Reshaping a nanobody loop against an ACB domain

A proline sits in a loop just ahead of one of the helices of the target, an ACB domain-containing protein, at a site that mixes leucines and tyrosines with lysines and arginines. The binder was a nanobody (VHH). All structures and effects described here were predicted by models, and none was measured in the laboratory.

Target sequence: MSDLRPAFDQAAEDVKRLDHRPDNDTLLKLYALYKQGSEGDAGGGQPGFFDFVGTAKHEAWMQLRGLPQDEAMRRYIALVEQLRA

Starting nanobody: QVQLVESGGGLVQAGGSLRLSCAASGRTISTLSMGWYRQAPGKQRELVAAIDTSGSTAYGDFVKGRFTISRGNAKNTVYLQMNSLSVEDTAVYYCAADDMGWNVRFLENELIYDYWGQGTQVTVSS

Residues are numbered sequentially along each chain, not by an antibody scheme. In each round, replacements were made in the parent sequence, the best nanobody up to that point.

In round 1, Trp102→Phe/Glu108→Ser, both in CDR3, was predicted to diminish binding. The pair shrank an aromatic side chain and removed a negative charge. Neither the starting nanobody nor the variant could be placed reliably on the target, so no contact explained the decline.

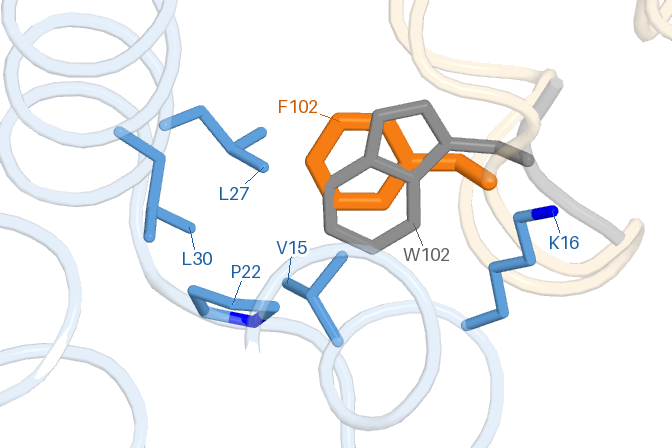
Trp102→Phe is shown near target Val15, Pro22 and Leu27, with the old side chain gray, the new one orange and target residues blue. The close-ups each come from a single predicted structure, whose polar contacts are dashed; some don't hold up in repeat predictions, and the text doesn't count them.

Round 2 tried Ala58→Glu/Asn103→Arg/Leu111→Phe, and the predicted effect was about neutral. It added an acid to CDR2 and a base and an aromatic ring to CDR3. The binding position remained uncertain, and the parent sequence was retained.

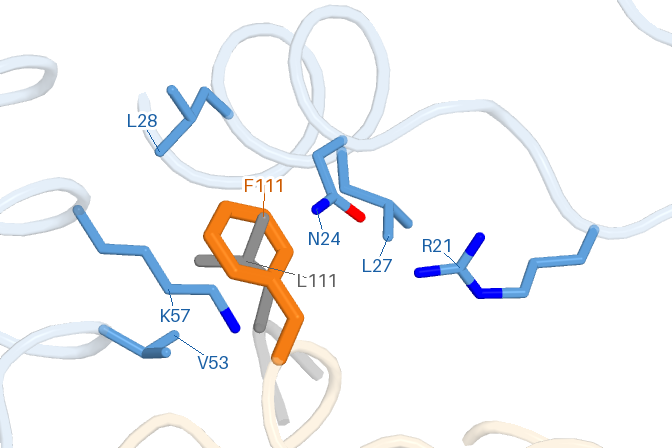
Leu111→Phe is shown with target Asn24, Leu27, Leu28, Val53 and Lys57.

With Gly101→Ser/Asp114→Glu in round 3, computed binding hardly moved. These modest CDR3 replacements added a small polar side chain and lengthened an acid. No dependable complex emerged, and neither was kept.

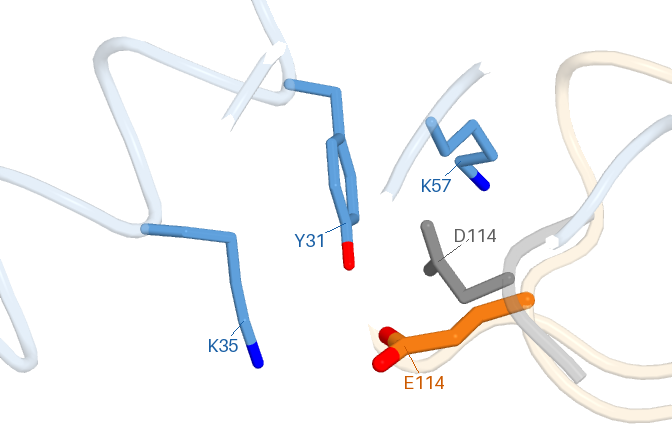
Asp114→Glu is shown with target Tyr31, Lys35 and Lys57.

Round 4, Trp102→Phe/Glu110→Phe/Leu111→Tyr, gave a poorer predicted binder. Extra aromatic rings in CDR3 did not settle the nanobody onto the target, leaving no contacts to interpret. The starting nanobody remained the parent sequence.

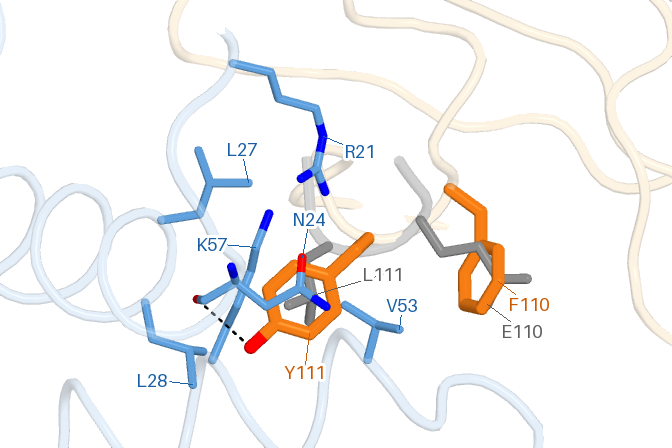
Leu111→Tyr and Glu110→Phe are shown with target Arg21, Asn24, Leu27 and Leu28.

In round 5, Asp99→Glu/Asn103→Arg was predicted to boost binding, and the variant became the parent sequence. CDR3 now took up a defined position. Binder Glu99 formed a salt bridge with target Lys35, although it also lay near the like charge of target Glu39, while binder Arg103 only grazed target Lys16 and Arg17. The extra methylene of glutamate may have helped the acid reach the lysine, but neither replacement was tested alone.

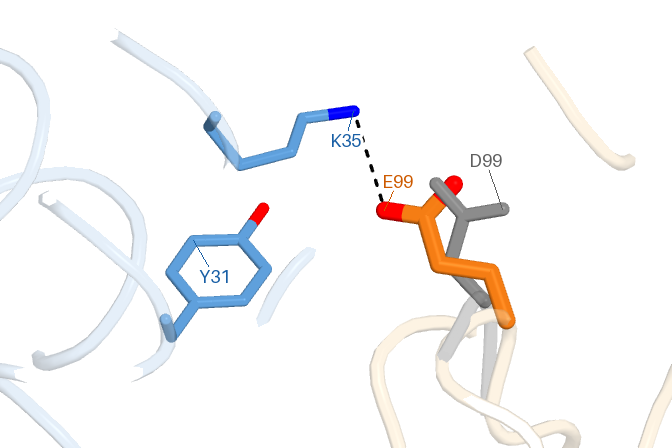
Asp99→Glu is shown with target Tyr31 and Lys35.

Round 6 introduced Met100→Phe/Leu111→Tyr, and computed binding went down. In the parent sequence, Met100 rested against target Tyr34 and made a backbone hydrogen bond to target Lys16. Binder Leu111 lay against target Asn24, Leu27 and Leu28, its backbone bonded to target Lys57. The variant had no reliable placement. A rigid ring may have fitted less well than flexible methionine, or the tyrosine hydroxyl may have been costly to bury beside leucines.

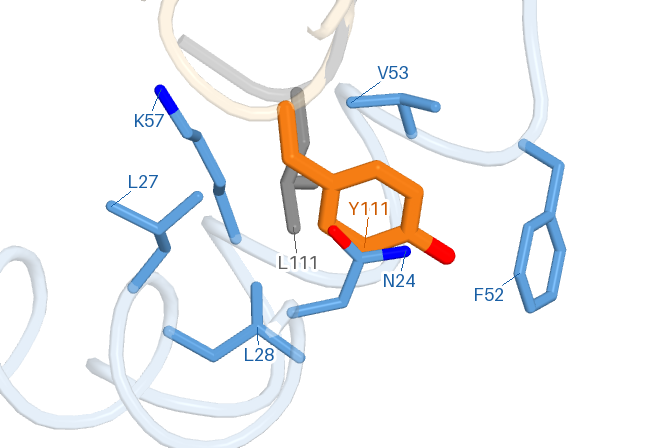
Leu111→Tyr is shown with target Leu27, Leu28, Phe52 and Val53.

For Met100→Asp/Arg105→Glu/Tyr113→Gln in round 7, the predicted effect was strongly negative, and the complex became ill defined. Binder Arg105 had hydrogen-bonded to the backbone of target Leu18 and, through its own backbone, to target Arg21. The backbone of binder Tyr113 had bonded to target Lys57. Putting a carboxylate where methionine had met target Tyr34 could have carried a heavy desolvation cost, though the other replacements may also have contributed.

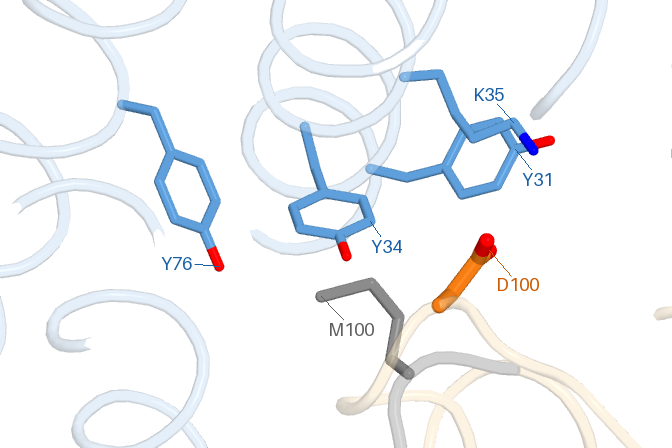
Met100→Asp is shown with target Tyr31, Tyr34, Lys35 and Tyr76.

Gly101→Leu/Glu108→Tyr, in round 8, produced a far poorer predicted binder with no settled position. Binder Gly101 had brushed target Lys16, and binder Glu108 had formed a salt bridge with target Arg21. Tyrosine could not preserve that charge pair. Leucine may also have crowded the loop or disfavored a backbone shape open to glycine.

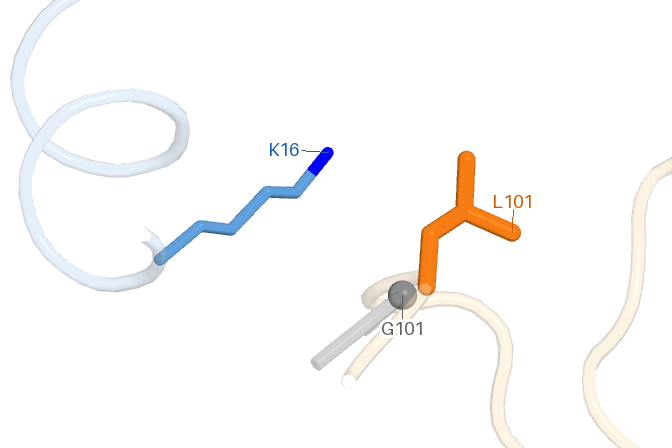
Gly101→Leu is shown with target Lys16.

In round 9, Phe106→Leu/Glu108→Arg was predicted to be deleterious. Binder Phe106 had leaned on target Leu18 and Arg21, the arginine that also paired with binder Glu108. The variant's contacts could not be trusted, but losing a flat ring and bringing a positive charge toward that arginine were both plausible costs.

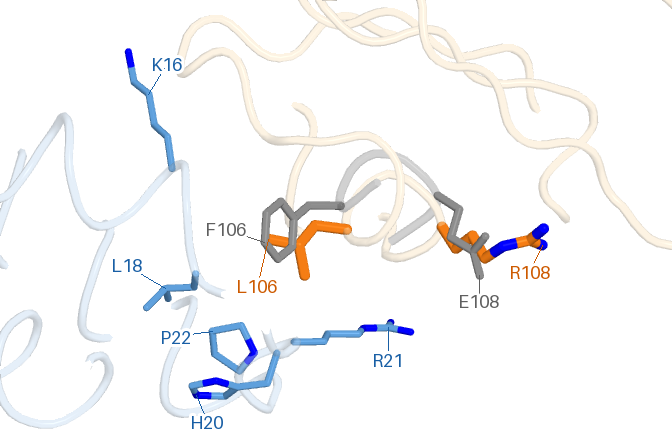
Phe106→Leu and Glu108→Arg are shown with target Leu18, His20 and Arg21.

Round 10 tested Glu99→Tyr/Phe106→Tyr, and computed binding fell. The first replacement removed the acid that paired with target Lys35, and the second added a hydroxyl to the ring beside target Leu18 and Arg21. The nanobody again lacked a clear position, a result consistent with a role for the salt bridge without proving one.

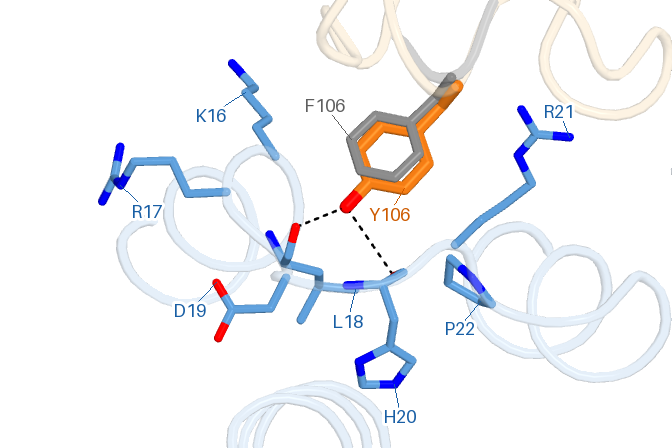
Phe106→Tyr is shown with target Leu18, Asp19, His20 and Arg21.

Asn109→Ser/Tyr113→Phe had a negative predicted effect in round 11, and the arrangement of the complex was left in doubt. Binder Asn109 had hydrogen-bonded to target Asn24, which the shorter serine may have been unable to reach. Binder Tyr113 had bonded to target Lys57 through its backbone, so that contact offered no obvious reason to need the hydroxyl.

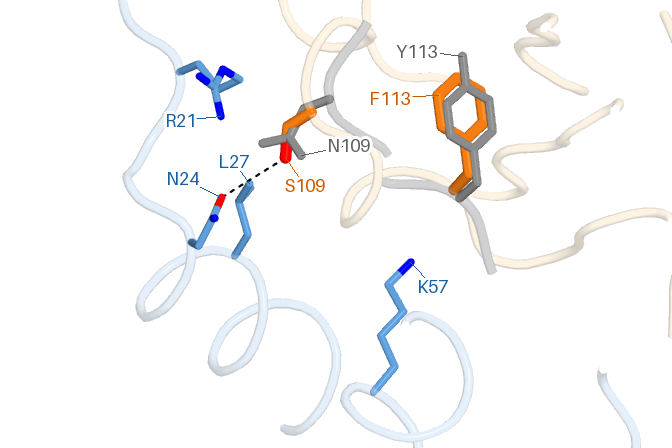
Asn109→Ser and Tyr113→Phe are shown with target Arg21, Asn24 and Lys57.

In round 12, Met100→Gln/Glu108→Gly was predicted to be roughly neutral and was not carried forward. Binder Gln100 only skimmed target Lys16, Tyr31, Tyr34 and Tyr76, where methionine had rested against Tyr34. Binder Gly108 made no lasting contact in place of the salt bridge to target Arg21. That bridge therefore appeared dispensable, suggesting that its loss alone did not explain rounds 8 and 9.

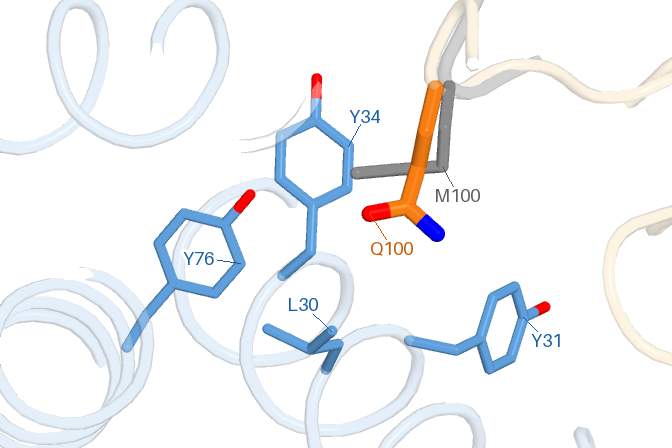
Met100→Gln is shown with target Leu30, Tyr31, Tyr34 and Tyr76.

Round 13, Arg103→Glu/Tyr115→Leu, left computed binding about level, and the parent sequence stood. Binder Glu103 grazed target Lys16 much as arginine had. Binder Leu115 brushed target Phe50, whereas tyrosine had lightly touched target Lys35, Asp51 and Phe52. Both positions seemed peripheral in this complex, which may explain why even a charge reversal was tolerated.

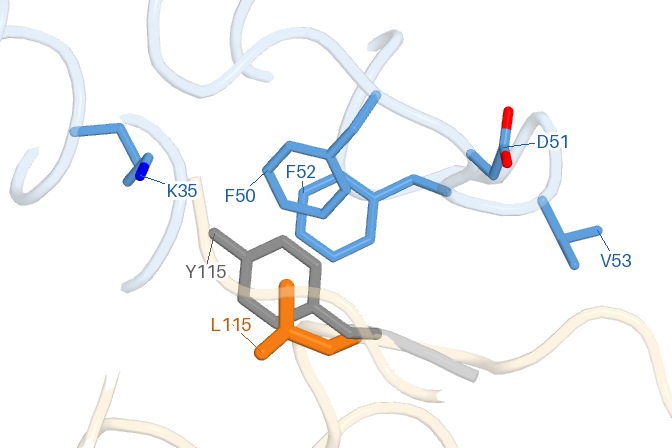
Tyr115→Leu is shown with target Lys35, Phe50, Asp51 and Phe52.

In round 14, Trp102→Phe/Leu111→Phe was predicted to boost binding greatly, and both replacements entered the parent sequence. Binder Phe102 kept tryptophan's contacts with target Val15, Pro22 and Leu27 but gave up Leu30. Binder Phe111 retained leucine's packing and backbone hydrogen bond, and also lay against target Val53 and Lys57. Its broader ring probably covered this largely nonpolar patch more fully.

Elsewhere, binder Glu99, Ile112 and Asp114 gained packing against target Tyr34, Arg21 and Lys57, respectively. The polar links from binder Met100, Glu108 and Asn109 to target Lys16, Arg21 and Asn24 disappeared. Each phenylalanine had appeared earlier in other combinations without benefit, so the gain may have required both together, or the loop as altered in round 5.

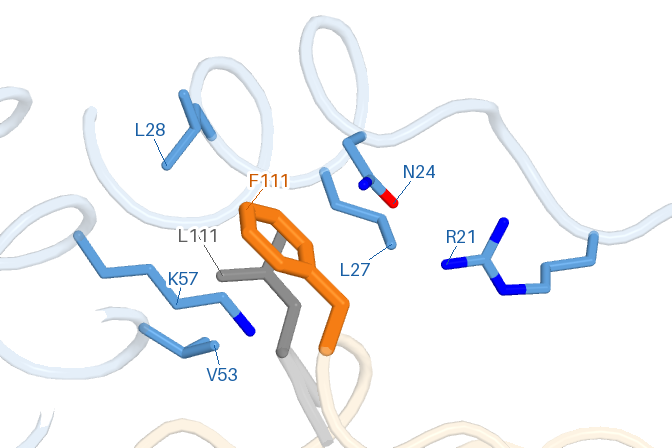
Leu111→Phe is shown with target Asn24, Leu27, Leu28, Val53 and Lys57.

With Glu99→Asp/Phe111→Leu/Tyr113→Phe in round 15, computed binding dropped sharply and no dependable complex remained. The set shortened the acid that met target Tyr34 and Lys35, removed the ring that reached target Val53 and Lys57, and took the hydroxyl from binder Tyr113. The two reversions were likely contributors, although Tyr113→Phe had also featured in the decline of round 11.

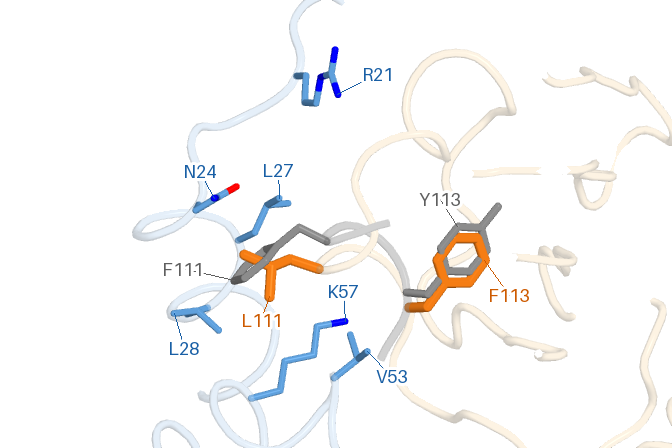
Phe111→Leu and Tyr113→Phe are shown with target Leu27, Leu28, Val53 and Lys57.

Round 16, Ala58→Glu/Arg105→Lys/Asn109→Asp, gave a better predicted binder, which became the parent sequence. Binder Asp109 formed a salt bridge with target Arg21, where asparagine had merely rested against it. Binder Lys105 lay against target Asp19 and hydrogen-bonded to its backbone, whereas arginine had bonded to that of target Leu18. Position 58 in CDR2 made no persistent contact before or after.

Nearby, binder Arg103 gained a salt bridge to target Asp19 and packed along target Arg17 without the earlier close approach of like charges. Binder Thr53 met target Lys16, while binder Phe106 and Ile112 lost their packing against target Leu18 and Arg21, respectively. Better charge pairing along this target loop was a reasonable explanation, though no single replacement could be credited.

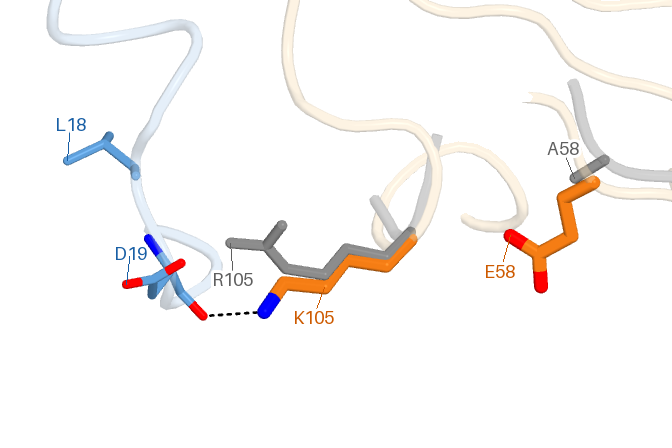
Arg105→Lys and Ala58→Glu are shown with target Leu18 and Asp19.

In round 17, Met100→Leu/Asp109→Gln was predicted to diminish binding. Binder Leu100 still touched target Leu30 and Tyr34 but lost methionine's contact with Tyr31. Binder Gln109 lay against target Arg21, with a hydrogen bond in place of the salt bridge. The shorter, branched leucine, the missing charge, or both may have been responsible.

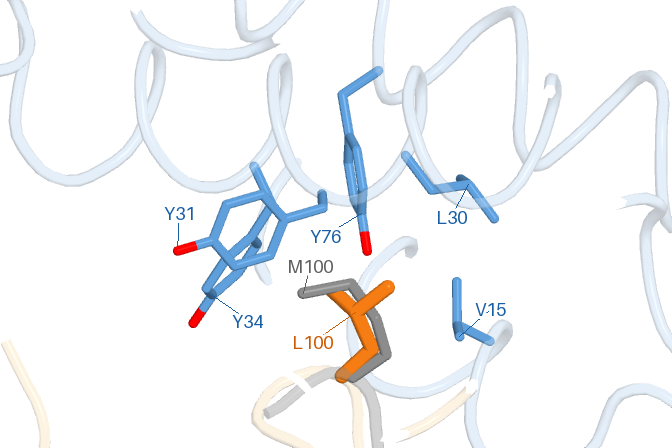
Met100→Leu is shown with target Leu30, Tyr31 and Tyr34.

Gly101→Trp/Phe111→Ser, in round 18, was predicted to be highly deleterious, and the nanobody could no longer be placed with confidence. Serine was presumably too small and polar to cover target Leu27, Leu28 and Val53 as the ring had. Tryptophan added great bulk where glycine had just brushed target Lys16, recalling the leucine of round 8.

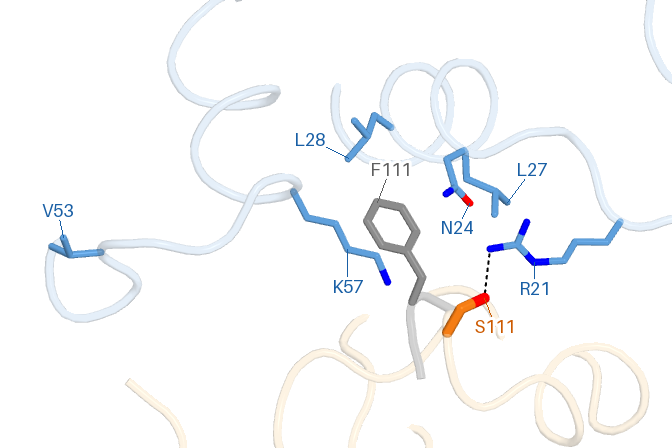
Phe111→Ser is shown with target Asn24, Leu27, Leu28, Val53 and Lys57.

The best design overall came from round 16 and carried Ala58→Glu/Asp99→Glu/Trp102→Phe/Asn103→Arg/Arg105→Lys/Asn109→Asp/Leu111→Phe. It was a far better predicted binder than the starting nanobody, and its interface was modelled with confidence.

Final nanobody: QVQLVESGGGLVQAGGSLRLSCAASGRTISTLSMGWYRQAPGKQRELVAAIDTSGSTEYGDFVKGRFTISRGNAKNTVYLQMNSLSVEDTAVYYCAADEMGFRVKFLEDEFIYDYWGQGTQVTVSS

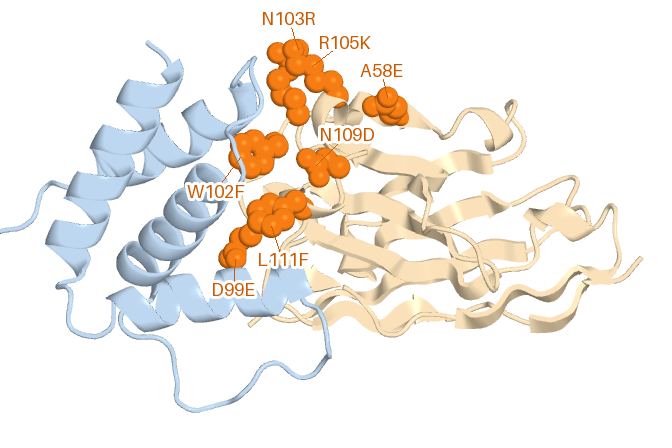
The whole final complex is shown with the target pale blue, the binder pale orange and the side chains that differ from the start as orange spheres.

Against this target, the predictions favored a CDR3 with a hydrophobic core. Binder Phe102 covered target Val15, Pro22 and Leu27, and binder Phe111 spanned target Leu27, Leu28, Val53 and Lys57. A long, unbranched, uncharged side chain appeared to suit binder position 100, where methionine lay against target Leu30, Tyr31 and Tyr34. The binder backbone from 111 to 113 hydrogen-bonded to target Lys57, binder Tyr115 bonded to target Tyr31, and binder Phe106 lay along target Asp19 to Arg21.

Around that core, the favored design matched individual charges. Binder Glu99, Asp109 and Asp114 paired with target Lys35, Arg21 and Lys57, respectively, while binder Arg103 and Lys105 engaged target Asp19. Because replacements were always made in groups, the warnings are inferences. The predictions argued against bulk at binder position 101, an acid or ring at 100, a small side chain or tyrosine at 111, and giving up Glu99, Phe106, Asp109 or Tyr113.